The target is a peptidase A2 domain-containing protein from the TACK group.

Target sequence: MAHIYADIEVIGSRGRKTLEKILIDTGATFTVLPKEIIDEIGAIKIPVEPIEVELGDGRRIKAELYSIGIKFRSREGGTIAISFPGAKLVIGIRTLEDLGLKPNPITGEIEEERPPGVAYFYHIYRTMSRNLVSNIYENIVADM

Starting binder sequence: MEELLEILLERAEEAKRNNPGKISEEVKDDLKDQAREQFEENDDDEDKRIYFQMFLPILEIIAQ

Predicted structure:
Amino acid sequence: MAHIYADIEVIGSRGRKTLEKILIDTGATFTVLPKEIIDEIGAIKIPVEPIEVELGDGRRIKAELYSIGIKFRSREGGTIAISFPGAKLVIGIRTLEDLGLKPNPITGEIEEERPPGVAYFYHIYRTMSRNLVSNIYENIVADM
Amino acid sequence: MEELLEILLERAEEAKRNNPGKISEEVKDDLKDQAREQFEENDDDEDKRIYFQMFLPILEIIAQ
Repeated sequence: MAHIYADIEVIGSRGRKTLEKILIDTGATFTVLPKEIIDEIGAIKIPVEPIEVELGDGRRIKAELYSIGIKFRSREGGTIAISFPGAKLVIGIRTLEDLGLKPNPITGEIEEERPPGVAYFYHIYRTMSRNLVSNIYENIVADM
Repeated sequence: MEELLEILLERAEEAKRNNPGKISEEVKDDLKDQAREQFEENDDDEDKRIYFQMFLPILEIIAQ
């Protein structure tokens, strides 16, 4: 699979930051932000216990959840990011879904699943009802 | 703006404390309506749109 990179803007309570040439990692559920960026933009900590996540090398670590704003390709939305010590910056699949986009793992391209604008309404009212974090908690607990 | 988001977060956390276990759909919908009234009245304001979209994932997670 070809590597896919994106230029994005991440938004928190204290500021915004433009990030260039960020890897879109189709194997990552959540977008991962280093703690430095979390602190710089003032990402909103979600007040739950850290979740256990499995890294690509098989390690299991505890990660804190944050809510951030994100802009990409004239799309905007809210998304979940995780952070942990040594975290490297990647864009996860959930963030693409929140923006109404999906990766094509065969072609290495990002496809529009929903029109812009419609993605805002769909994300706000329909995608949130899927309880994505609840599914992740169940899977992660089962893997522990 | 961040002040408003923090107020909505505190209301969500209070609702969780007052509803041991899963927050009811009625309480969740009320919190969404409160957030919508604060943010959607200013649809032309990009920051307000984005902050509303940042609040919704938090509410869904807390409500579990």

All structures and effects described here are computed predictions, and none has been checked by experiment.

## Design 1

Mutating the binder's Leu5 to Phe and Gln53 to Ser gives a design that ranks better than the start. It becomes the reference against which further mutations are judged. In helix 1, Phe5 rests on the target's Ile44 as leucine did, offering a broader nonpolar face. In helix 3, the shorter Ser53 still meets the target's Gly77. The binder's Glu2 also gains a salt bridge to the target's Arg14, while the binder's Glu46 loses one to Arg16. Either mutation could account for the gain.

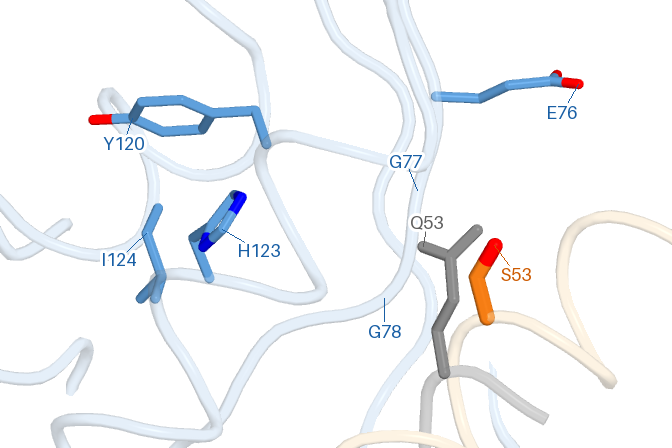
Gln53 to Ser near the target's Glu76, Gly77 and Gly78, with the old side chain gray, the new one orange and target residues blue. In every panel, a dashed line is a polar contact in that particular model; the discussion ignores those that don't recur across predictions.

## Design 2

Glu25 to Lys, Ile50 to Thr, Met54 to Gln and Ile61 to Val are together strongly disfavored by the calculation, and the reference stays. No reliable binding arrangement emerges, so only the old contacts offer clues. Ile50 lay against the target's Ile11, Lys71 and Glu76, and Met54 against its Gly12, Ile68 and Gly69. Making both polar plausibly spoils a nonpolar anchor. Ile61 also had target contacts, whereas Glu25 had no steady ones.

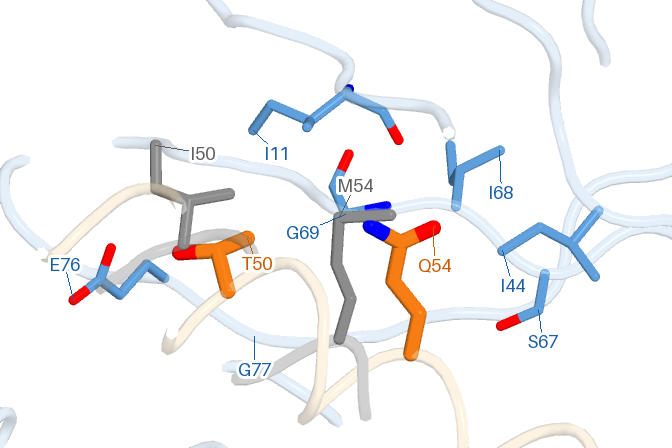
Met54 to Gln and Ile50 to Thr, with the target's Ile11, Ser67, Ile68, Gly69 and Glu76.

## Design 3

With Glu13 to Gln and Pro57 to Asn, the modelled interaction gets stronger, and this becomes the reference. Both positions keep their partners: Gln13 touches the target's Pro47, and Asn57 its Ile80. Glutamine removes a charge beside a nonpolar ring, while asparagine restores a backbone NH that proline cannot supply to helix 3. Either might help, as might a new salt bridge from the binder's Asp47 to the target's Lys71.

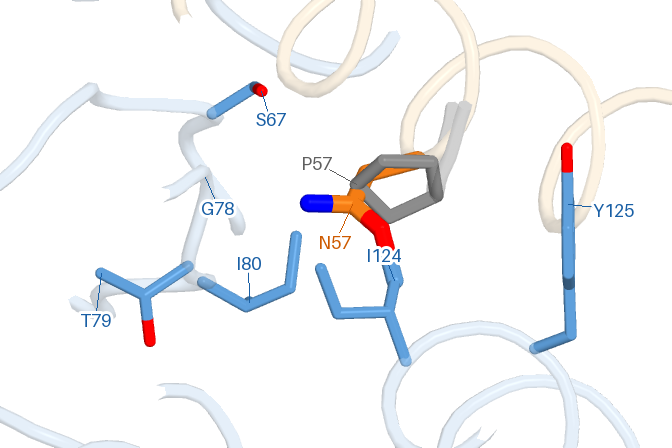
Pro57 to Asn beside the target's Gly78, Thr79 and Ile80.

## Design 4

The predicted effect of Asp43 to Ala with Ile61 to Val is negative, so neither is kept. Position 43, in a loop, has no steady target contact either way. Val61, one carbon shorter than isoleucine, retains the target's Ile46 and Val48 but no longer reaches Ile80 or Met128. The binder also shifts, taking its Glu2 and Gln13 off the target. Lost packing may matter, but the mutations are not tested separately.

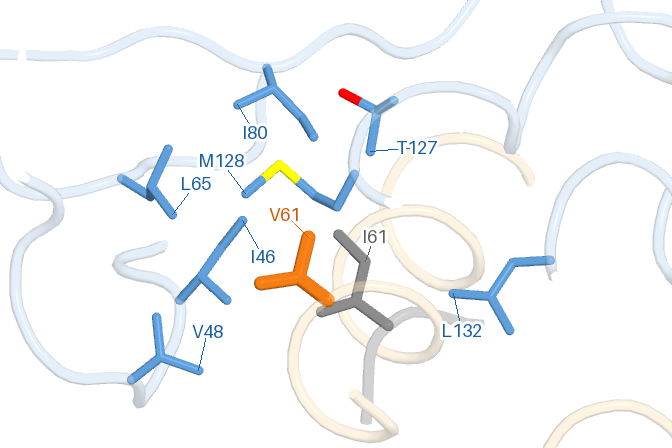
Ile61 to Val among the target's Ile46, Val48, Ile80 and Met128.

## Design 5

Leu9 to Ile, Asn18 to Glu, Gln38 to Leu and Ile61 to Val are favored as a set and give the new reference. Leu9 only grazed the target's Ile44 and Pro47, whereas Ile9 settles against Pro47, a plausible source of the gain. Positions 18 and 38 stay out of contact. Val61 gives up the same contacts as in design 4, so that loss need not be decisive.

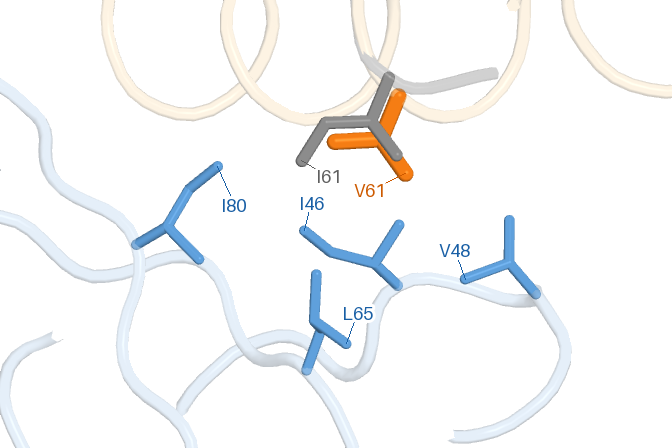
Ile61 to Val near the target's Ile46, Val48 and Ile80, with the old binder laid onto the new pose.

## Design 6

Combining Phe5 to Gln, Ile50 to Val, Asn57 to Leu and Val61 to Ser ranks far worse, leaving design 5 as the reference. The binder moves. Gln5 still meets the target's Ile44, but Val50 misses its Ile11, and Ser61 only brushes its Ile46 and Val48. Leu57 touches more of the target, yet cannot make the hydrogen bond that Asn57 forms in the reference with the target's Gly78 backbone. The added packing apparently does not make up for these losses.

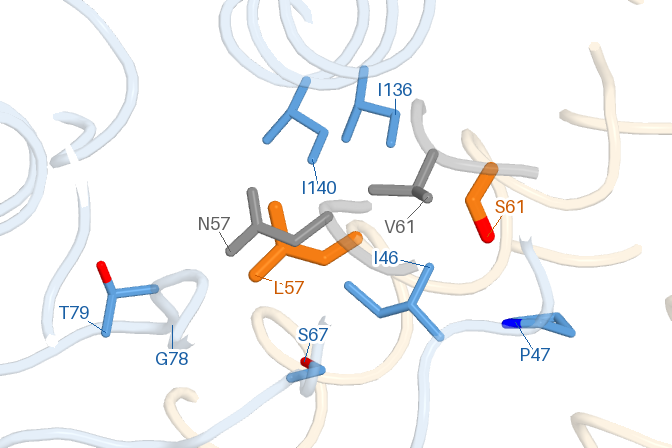
Asn57 to Leu and Val61 to Ser, with the target's Ile46, Pro47, Ser67, Gly78 and Thr79.

## Design 7

After Glu6 to Gln and Ala63 to Leu, the design is predicted to bind much worse, and both are dropped. Neither position steadily touches the target before or after. Even so, the pose changes, and the binder's Met1 and Glu2 leave the target's loop at Ser13 and Arg14. The contacts do not explain why these mutations move the binder.

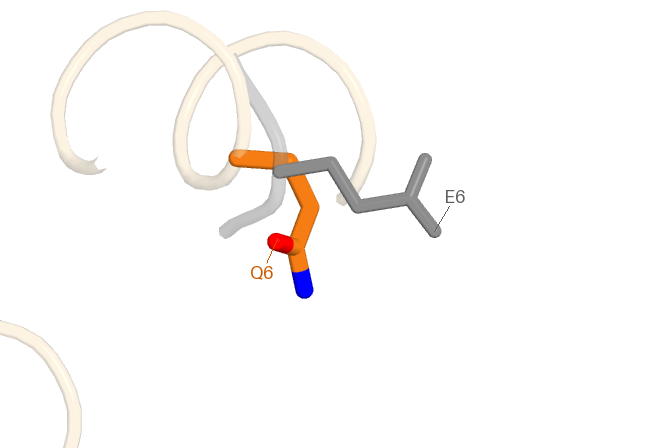
Glu6 to Gln, with the old binder laid onto the new pose and no target residue close enough to draw.

## Design 8

Glu2 to Ile, Lys32 to Glu, Arg49 to His and Met54 to Phe have a large negative predicted effect and are discarded. Ile2 loses the salt bridge to the target's Arg14, while positions 32 and 49 have little or no contact. Phe54 keeps the backbone hydrogen bond to the target's Ser67 and spreads onto its Gly12 and Ile44, but the binder shifts and its Ile9 leaves the target's Pro47. A rigid ring may fit this spot less easily than flexible methionine.

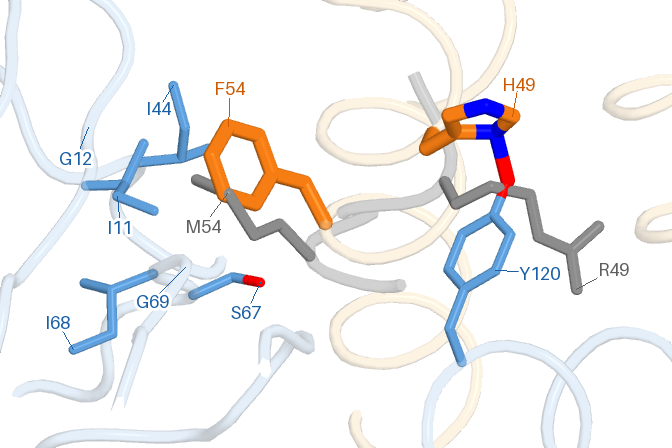
Met54 to Phe and Arg49 to His, with the target's Gly12, Ile44, Ser67, Gly69 and Tyr120.

## Design 9

Leu4 to Val with Gln34 to Glu leaves the ranking about the same, and the reference stands. These positions, in helices 1 and 2, make no steady target contact in either form, which fits the neutral result.

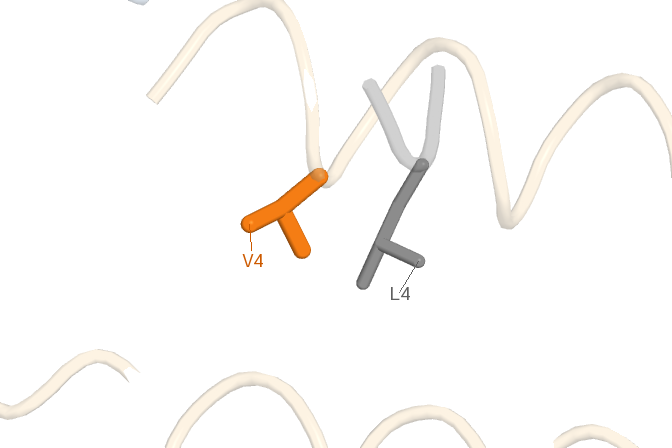
Leu4 to Val, with no target residue near enough to be shown.

## Design 10

The calculation is indifferent to Glu2 to Ile with Asp47 to Gly, and neither is carried forward. Ile2 still touches the target's Ser13, but the salt bridges from position 2 to the target's Arg14 and from position 47 to its Arg16 disappear. The binder's Glu46 now pairs with the target's Arg16 and Lys71, perhaps compensating. Ile2 alone thus seems an unlikely explanation for design 8.

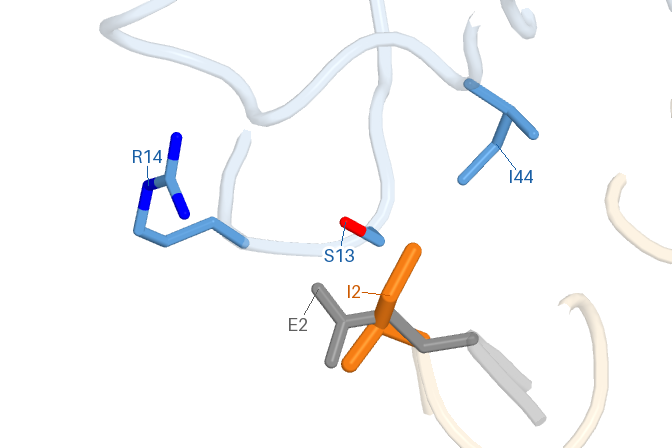
Glu2 to Ile beside the target's Ser13, Arg14 and Ile44.

## Design 11

The modelled interaction gets weaker with Glu46 to Leu and Ser53 to Val, so the reference is unchanged. Glu46 lightly touched the target's Lys71 and Glu76, and leucine finds no steady partner. Val53 presses on the target's Gly78, which serine only skimmed. A branched side chain may suit this exposed strand backbone poorly, though removing an acid near the target's Lys71 could also be costly.

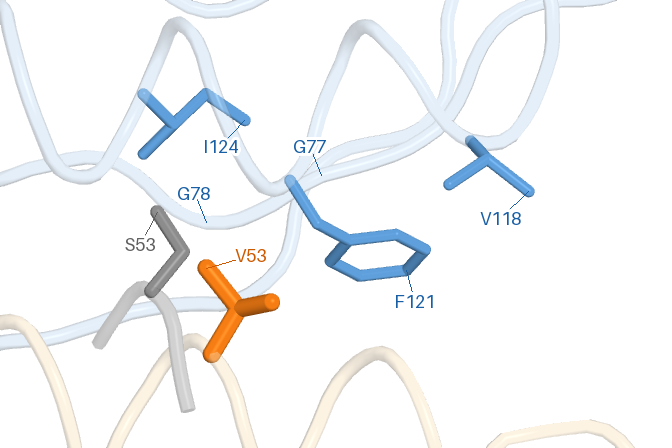
Ser53 to Val near the target's Gly77, Gly78 and Phe121.

## Design 12

Glu46 to Tyr, Ile50 to Tyr, Ser53 to Trp and Ile58 to Trp together rank far worse and are not kept. All the rings find target partners: Tyr46 meets Arg16, Tyr50 hydrogen-bonds to Glu76, Trp53 reaches Phe121, and Trp58 hydrogen-bonds to the Lys45 backbone. However, the binder is displaced, and its Met1, Ile9 and Gln13 lose their contacts. So much bulk on helix 3 may lever helix 1 away.

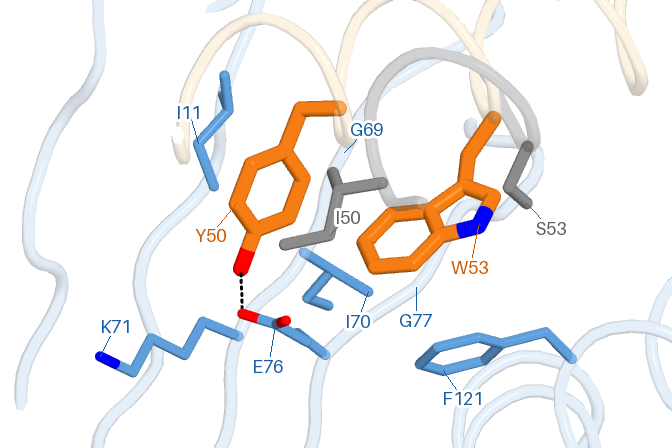
Ile50 to Tyr and Ser53 to Trp by the target's Ile11, Glu76, Gly77 and Phe121, with the old binder laid onto the new pose.

## Design 13

With Glu25 to Gln, Asp43 to Ala, Asp45 to Pro and Lys48 to Gln, the binder is predicted to bind better and becomes the reference. Of these, only Gln48 reaches the target, grazing Met144. Elsewhere, the binder's Ser53 regains the target's Gly77, and its Glu2 leaves Ser13. The contacts explain little here. The set reduces negative charge, and proline often suits the start of a helix, so the benefit may be indirect.

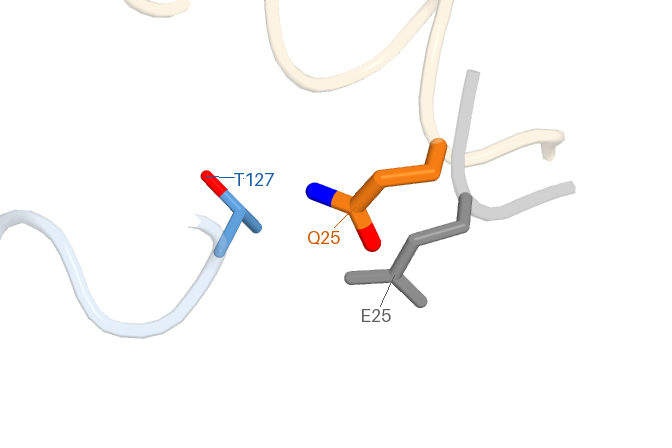
Glu25 to Gln with the target's Thr127.

## Design 14

The calculation strongly disfavors Ile9 to Asp, Ile50 to Asn, Phe52 to Arg and Val61 to Leu, so design 13 remains the reference. The binder has no dependable pose. Ile9 had covered the target's Pro47, Ile50 its Ile11, and Val61 its Ile46 and Val48, while Phe52 was marginal. Putting polar groups at both 9 and 50 probably undermines packing on both contacting helices.

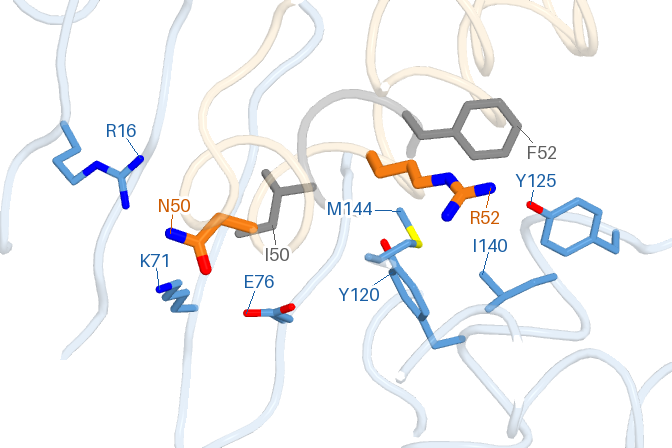
Ile50 to Asn and Phe52 to Arg near the target's Lys71, Glu76 and Met144, with the variant laid onto the earlier design's pose.

## Design 15

Asp29 to Val and Lys32 to Pro have essentially no predicted effect and are left behind. Both lie in helix 2, previously without steady target contacts. Pro32 now touches the target's Met128, with no evident benefit, although proline within a helix is generally a risk to folding.

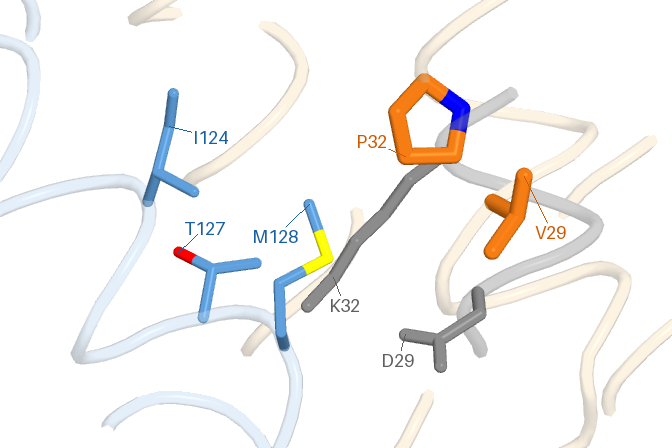
Lys32 to Pro and Asp29 to Val, with the target's Ile124, Thr127 and Met128.

## Design 16

Under Glu2 to Gln and Ile9 to Phe, the modelled interaction becomes much weaker, and the reference holds. Gln2 trades the salt bridge with the target's Arg14 for a hydrogen bond to its Ser13. Phe9 touches the target's Ile44 as well as Pro47, and the binder shifts. Since design 10 tolerated losing the same bridge, the larger ring is the likelier cause.

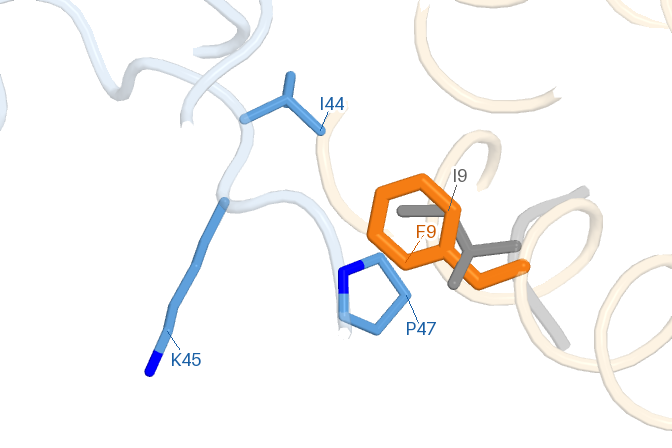
Ile9 to Phe against the target's Ile44, Lys45 and Pro47.

## Design 17

Asp29 to Arg, Arg36 to Gln, Pro45 to Phe and Leu56 to Glu rank level with the reference and are not adopted. Only Glu56 approaches the target, brushing Phe121, while the binder's Ser53 gains a hydrogen bond to the target's Gly78 backbone. The result suggests that Pro45 is not essential to the gain in design 13.

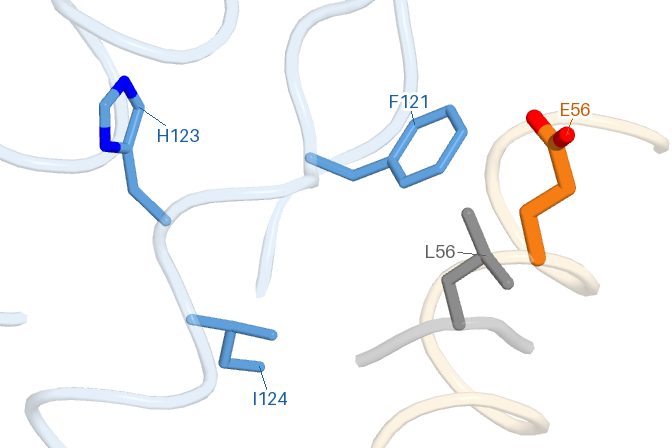
Leu56 to Glu near the target's Phe121, His123 and Ile124.

## Design 18

Glu2 to Phe with Tyr51 to Phe is neither favored nor disfavored, and the reference is retained. Phe2 gives up the salt bridge to the target's Arg14 and merely skims its Ser13 and Ile44. Position 51 stays in light contact with the target's Ile11 and Gly12. Although the pose shifts, the bridge again looks dispensable.

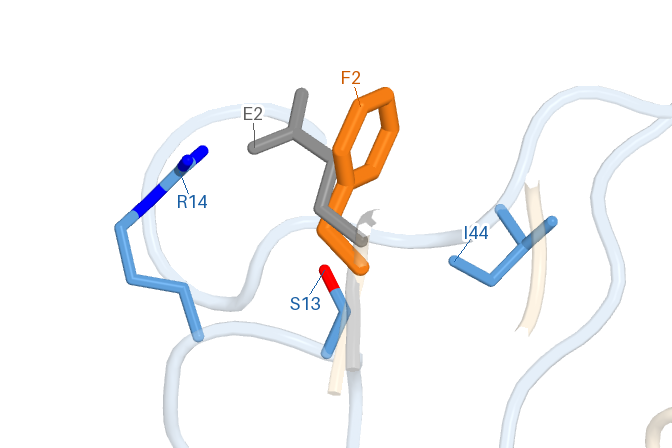
Glu2 to Phe near the target's Ser13, Arg14 and Ile44.

## What the predictions favor

Design 13 is the best overall, carrying the mutations of designs 1, 3, 5 and 13. It ranks far better than the start, and its interface is predicted with confidence.

Final binder sequence: MEELFEILIERAQEAKRENPGKISQEVKDDLKDQARELFEENADPEDQRIYFSMFLNILEVIAQ

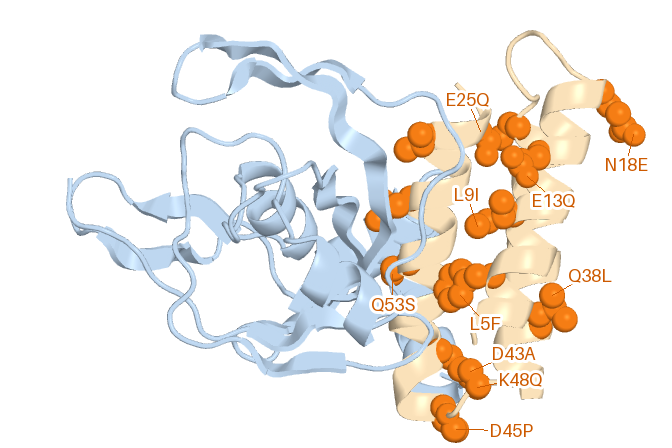
The whole final complex, with the target pale blue, the binder pale orange and side chains that differ from the start as orange spheres.

The predictions favor a row of medium-sized nonpolar side chains along binder helix 3. Ile50 covers the target's Ile11, and Met54 lies over its Ile68 and Gly69. Ile58, Val61 and Ile62 meet the target's loop from Ile44 to Val48. Helix 1 grips the same loop, with Phe5 on Ile44 and with Ile9 and Gln13 on Pro47. Beside the target's Gly77 and Gly78, compact polar residues are preferred: Ser53, and Asn57 with its hydrogen bond to the target's backbone.

Salt bridges join the binder's Glu2, Asp47, Arg49 and Glu60 to the target's Arg14, Arg16, Glu76 and Arg94, respectively, though the first two appear replaceable.

The calculation argues against polar residues at binder positions 9, 50 and 54, and against aromatic rings there or at 53 and 58. Every design that replaces Ile50 or Met54 ranks far worse, although each carries other mutations too. Above all, the predictions favor side chains that let both helices stay seated, and extra contacts that come with a displaced binder bring no gain.